User: How does a nanobody hold a surface where greasy side chains lie among charged ones? The target is a RelE/ParE family toxin of a type II toxin-antitoxin system, from the PVC group.

Target: MTRLFLTRRATLDLIEIEDYSTETWGKQTAEAYIGKFETAFGLLRESPDLLRRVPEFSPHLYFYRVGQHWVIACRTDEATFVLTICHGSMDLPSRVAELEPLLMQEVEILASRLRKG

Starting nanobody: QVQLQESGGGLVQAGGSLRLSCAASGRTFFINEIGWFRQAPGKEREFVATVEWEDGSTVYADFVKGRFTLSRDNAKNMVYLQMNSLKPEDTAVYYCGALLYLSATYKPSYYLYWGQGTQVTVSS

Structure prediction before any mutation:
């Protein structure tokens, strides 16, 4: 079982998804939808190879589909980090190019904490 | 989504002990850490201690090392803060907070869910 952590951005993305889903489809539907992410993160801890590389989007990032969203992650020796969660209608190559430098800087800080702790 | 409830506060003489409890409920799967913070009147909320939910690793503020011990019971979704050798300076409202992601720092603004707080008063 591989350790899996969310970054702050990924957590805020989940909160926004739940808030939007609650307002749009009601609390019961939103809870079920967030449950899909809980299930997905459990699976990714057990089987990180379910994450798929898409080299045309990024040479470093991994992707996993949950409902209408893409979970975007990176893998390090220390852990799998869920970096952000993007709606499937987004232009992912452009979004990834914009965000990846900052996300990878955060990962280095977090991975360094795990090596020292 | 995540609900937290503190208990165990009260009045104690200097040198005494108290044990605070934090009960977590709701979507506890997403909890990465449960931390304790305290706030004296007119002061900002300050970090006391935190425990990682899965592996039990703990970090303590320097001013409480050796006096406070943090533990968890994941089967009951409980975190306990044992406070020994209490000083009047420890008087504050104590809050537990939930951190839902991995962070390099323990700023109060990073904890997304909080309990209502429990008063600890240490008389001289």

Expert: It has to cover the nonpolar patches while giving nearby charges suitable partners. Every structure and outcome here is computed rather than measured. Numbering runs sequentially along each chain, without an antibody scheme.

User: In the binder, CDR1's F29 lies against target E38, F41 and R45, while CDR3's Y110 grazes target R8. Is F29S/Y110N a stronger or weaker binder than the start?

Expert: Much stronger, by prediction, so it becomes the running best. S29 hydrogen-bonds to target E38, and N110 makes no lasting contact. A hydroxyl may suit that carboxylate better than a ring does, though either substitution could be responsible.

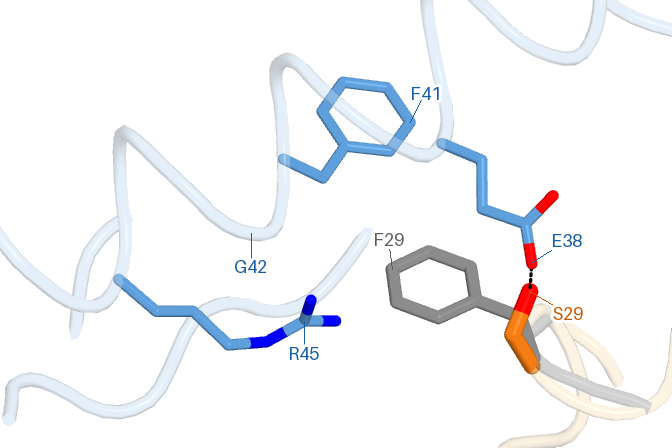
F29S beside target E38, F41 and R45, with the old side chain gray, the new one orange and target residues blue. Throughout, dashed lines are the polar contacts of just the one model drawn; only those that persist from model to model count as bonds in the text.

User: Binder E52, in CDR2, forms a salt bridge with target R3. CDR3's Y101 rests on target L6, T7, R8 and T11, hydrogen-bonding to R8. Where does E52D/Y101H land relative to the running best?

Expert: Below it in predicted binding. D52 keeps the bridge, but H101 loses T11 and the side chain's bond to R8. The smaller ring may cover this stretch less well, despite a few contacts gained elsewhere.

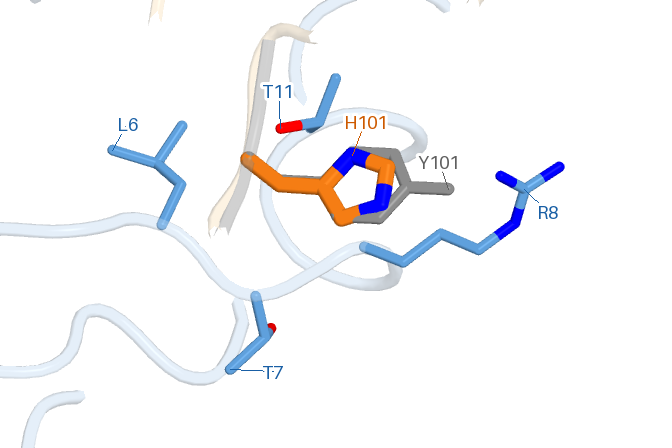
Y101H beside target L6, T7, R8 and T11.

User: Binder E33, in CDR1, pairs with target R113, as E52 does with R3. Is E33K/E52M enhancing, neutral or detrimental?

Expert: Strongly detrimental to modelled affinity. Both salt bridges vanish, and neighboring contacts loosen. Replacing two acids with a positive and a neutral side chain probably suits these arginines poorly.

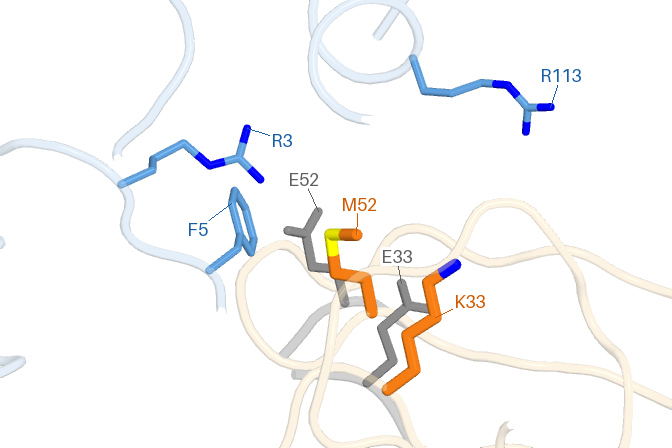
E52M and E33K near target R3, F5 and R113.

User: Binder S29 bonds to target E38, and N32 sits against target F5. Does S29F/N32S make the binder stick better?

Expert: No, expected binding worsens. F29 touches target E38 and F41 without the hydrogen bond, and S32 hardly reaches F5. This fits a preference for serine at 29, but the shorter residue at 32 could also explain it.

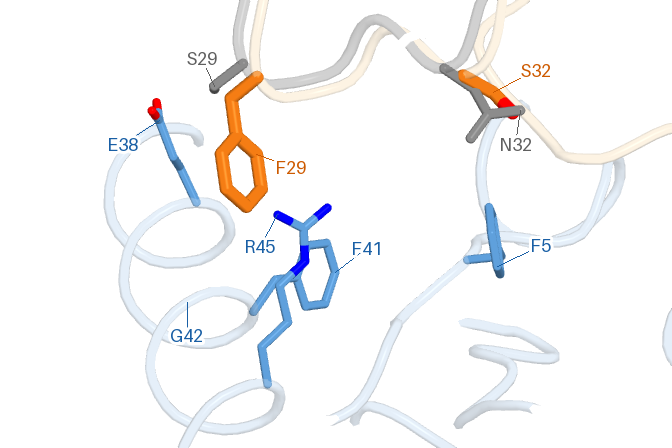
S29F and N32S near target F5, E38 and F41.

User: Binder E52 bridges to target R3, and the binder's Y113, in CDR3, has no stable contact. Does it bind better with E52D/Y113R?

Expert: Yes, the prediction improves, and this is the new running best. D52 retains the bridge, binder E54 now leans on R3, and the binder's new R113 brushes target I15. The shorter acid may let CDR2 settle around R3, but E52D also appeared in a weaker mutant, and neither substitution is tested alone.

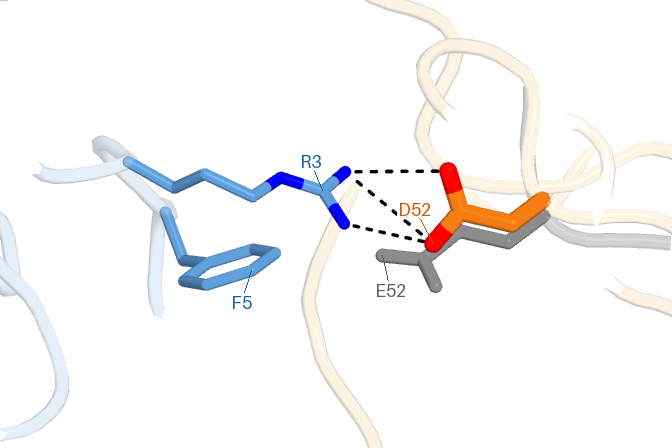
E52D beside target R3 and F5.

User: In CDR3, binder S103 makes a backbone hydrogen bond to target R113, and K107 has no steady partner. Is S103F/K107G a gain-of-binding mutant?

Expert: No, it is predicted to lose binding heavily. No reliable bound arrangement emerges, so contacts cannot explain the loss. Added bulk or a floppier loop might contribute.

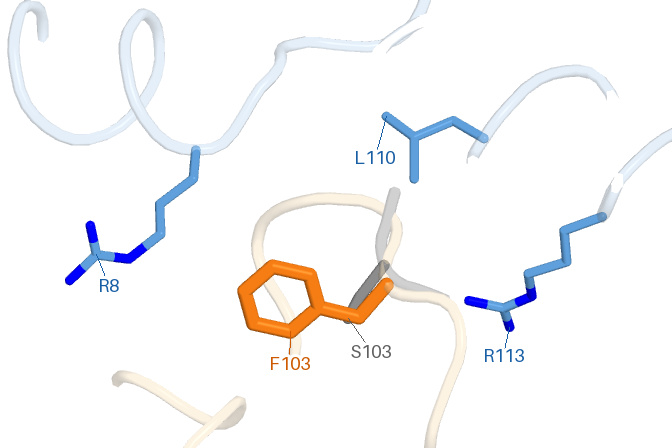
S103F near target R8, L110 and R113.

User: In the running best, binder E33 only skims target R113, while S103 bonds to it. Is E33D/S103F stronger or weaker?

Expert: Far weaker, as computed. F103 keeps the backbone bond, but D33 loses contact, binder N32 leaves target F5, and Y101 leaves target L6. The ring may displace the loop, though the shortened acid could matter too.

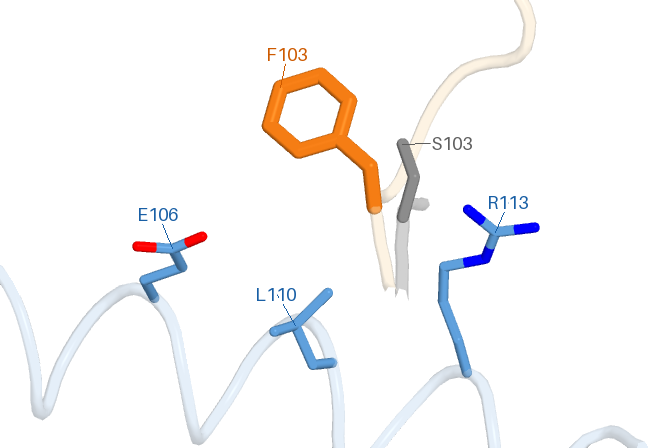
S103F near target E106, L110 and R113.

User: Next to S103 and its backbone bond, binder A104 lightly touches target I109, L110 and R113. Where does S103F/A104P land?

Expert: Far below the running best in the predictions, with no dependable placement on the target. Proline restricts the backbone and might distort CDR3, but phenylalanine at 103 is a recurring suspect.

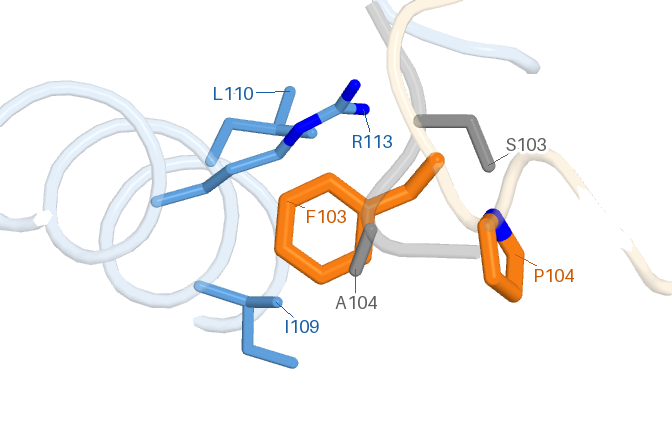
S103F and A104P near target I109, L110 and R113.

User: Binder E54 packs against target R3 and pairs with its charge, while S103 holds target R113. How would you classify E54Q/S103W?

Expert: As severely detrimental to predicted affinity. W103 keeps the backbone bond and reaches target R8 and E106, while Q54 gives up the salt bridge and merely grazes target L4 and R45. The added packing apparently cannot offset the lost charge, an awkward fit, or both.

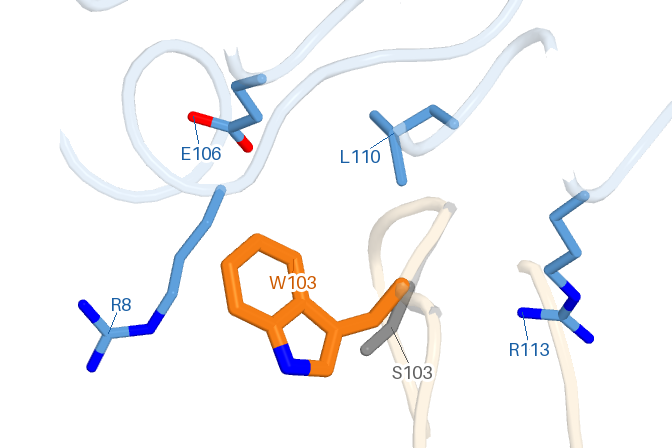
S103W among target R8, E106, L110 and R113.

User: Binder L102 nestles against target F5, L110 and L114, its backbone bonded to that of target L6. S103 bonds to target R113. Does L102R/S103D stick better?

Expert: No, modelled binding is much worse. R102 keeps the L6 bond but loses L114 and brings positive charge near target R3. Both D103 and binder Y106 lack their former hydrogen bonds to target R113. Charges probably sit badly at this largely nonpolar patch.

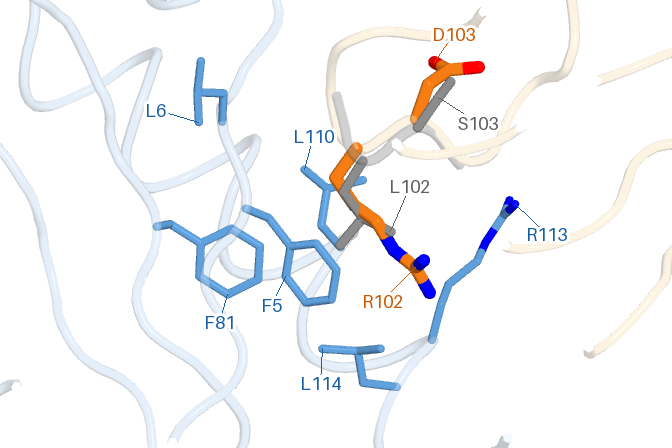
L102R and S103D near target F5, L6, L110, R113 and L114.

User: Neither binder T28, in CDR1, nor Y111, in CDR3, touches the target consistently. Is binding better with T28I/Y111F?

Expert: Yes, it is predicted to be better, making this the running best. Neither new residue makes a steady contact, and binder Y101 even loses its hydrogen bond to target R8. The contacts do not explain the gain.

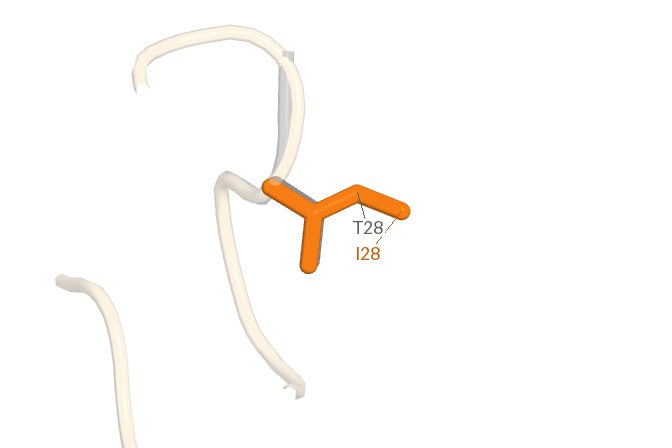
T28I, with no target residue close enough to draw.

User: Binder E54 pairs with target R3, and L102 now contacts target F5, F81, L110 and L114. Does E54Y/L102V gain binding?

Expert: No, the expected effect is about neutral, so the running best stays. Y54 lies against R3 without a salt bridge. V102 loses L114 but keeps the other three and the backbone bond to target L6. Similar packing may suffice, although opposing effects could be cancelling.

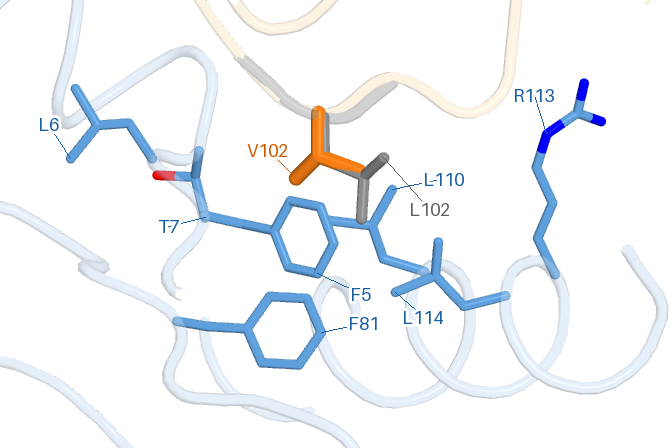
L102V among target F5, L6, F81, L110 and L114.

User: Binder F30, in CDR1, packs against target I34, E38 and F41, and CDR3's L112 brushes target T11, L12 and I15. Is F30H/L112F stronger or weaker?

Expert: Much weaker by prediction, and its position on the target is uncertain. Polar histidine may be a poor partner for I34 and F41, but the larger residue at 112 could also interfere.

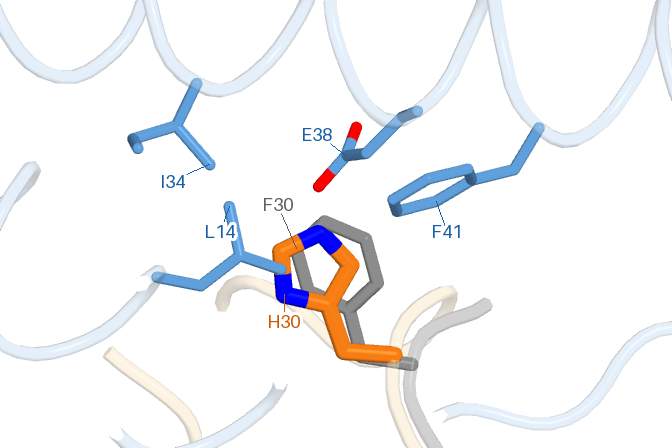
F30H near target L14, I34, E38 and F41.

User: Binder L100 both packs against target T11 and bonds to it through the backbone. S103 bonds to target R113. Where does L100M/S103T land?

Expert: Below the running best in computed binding. Both backbone bonds survive, but M100 no longer packs against T11. Leucine's branched shape may fit better there, or threonine's extra methyl may hinder the loop.

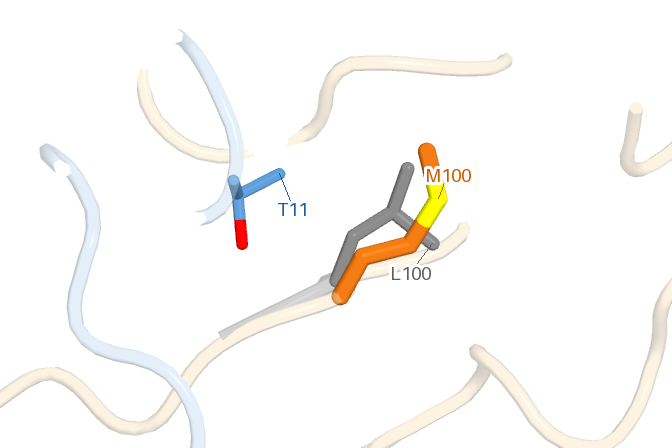
L100M beside target T11.

User: Binder F30 covers target I34, E38 and F41, and Y101 spans target L6, T7, R8 and T11. Is F30Y/Y101R enhancing, neutral or detrimental?

Expert: Strongly detrimental in the prediction, with no trustworthy complex to inspect. The added hydroxyl may fit poorly near I34 and F41, and arginine at 101 could repel target R8.

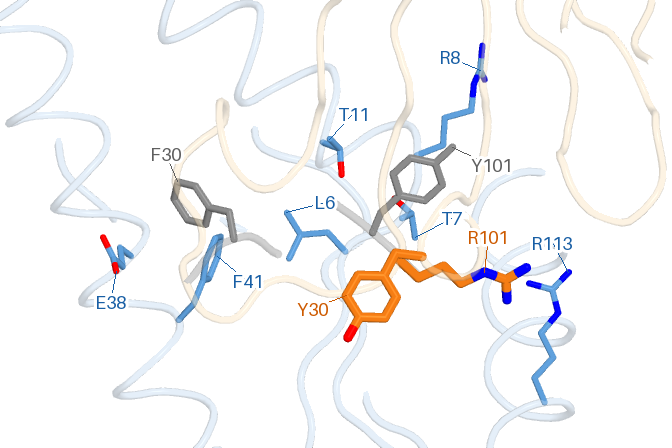
Y101R and F30Y near target L6, T7, R8, T11, E38 and F41.

User: Which design comes out best overall?

Expert: The one carrying T28I/F29S/E52D/Y110N/Y111F/Y113R. It is predicted to bind far better than the start, with a confidently modelled interface.

Final nanobody: QVQLQESGGGLVQAGGSLRLSCAASGRISFINEIGWFRQAPGKEREFVATVDWEDGSTVYADFVKGRFTLSRDNAKNMVYLQMNSLKPEDTAVYYCGALLYLSATYKPSNFLRWGQGTQVTVSS

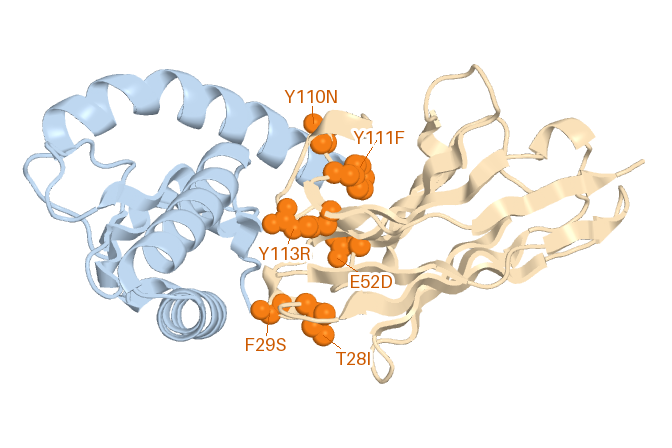
The final complex, with the target pale blue, the binder pale orange and side chains that differ from the start as orange spheres.

User: What does this target want from a binder?

Expert: Substitutions came in pairs, so individual preferences are inferred. In CDR1, the predictions favor binder R27 and a small polar S29 engaging target E38, F30 against target I34 and F41, and N32 against target F5. They favor acids facing the target's arginines: E33 for R113, and D52, E54 and D55 for R3, although tyrosine may serve at 54.

In CDR3, they favor binder L100 on target T11, Y101 along the neighboring stretch, and a branched nonpolar residue at 102 against target F5, F81 and L110, with its backbone bonded to L6. Binder S103 and Y106 supply hydrogen bonds to target R113.

The predictions argue against positive charge at binder positions 33, 101 and 102, more polar rings at 30, and replacing S103: every mutant that does so fares worse, and all those with an aromatic there fare far worse.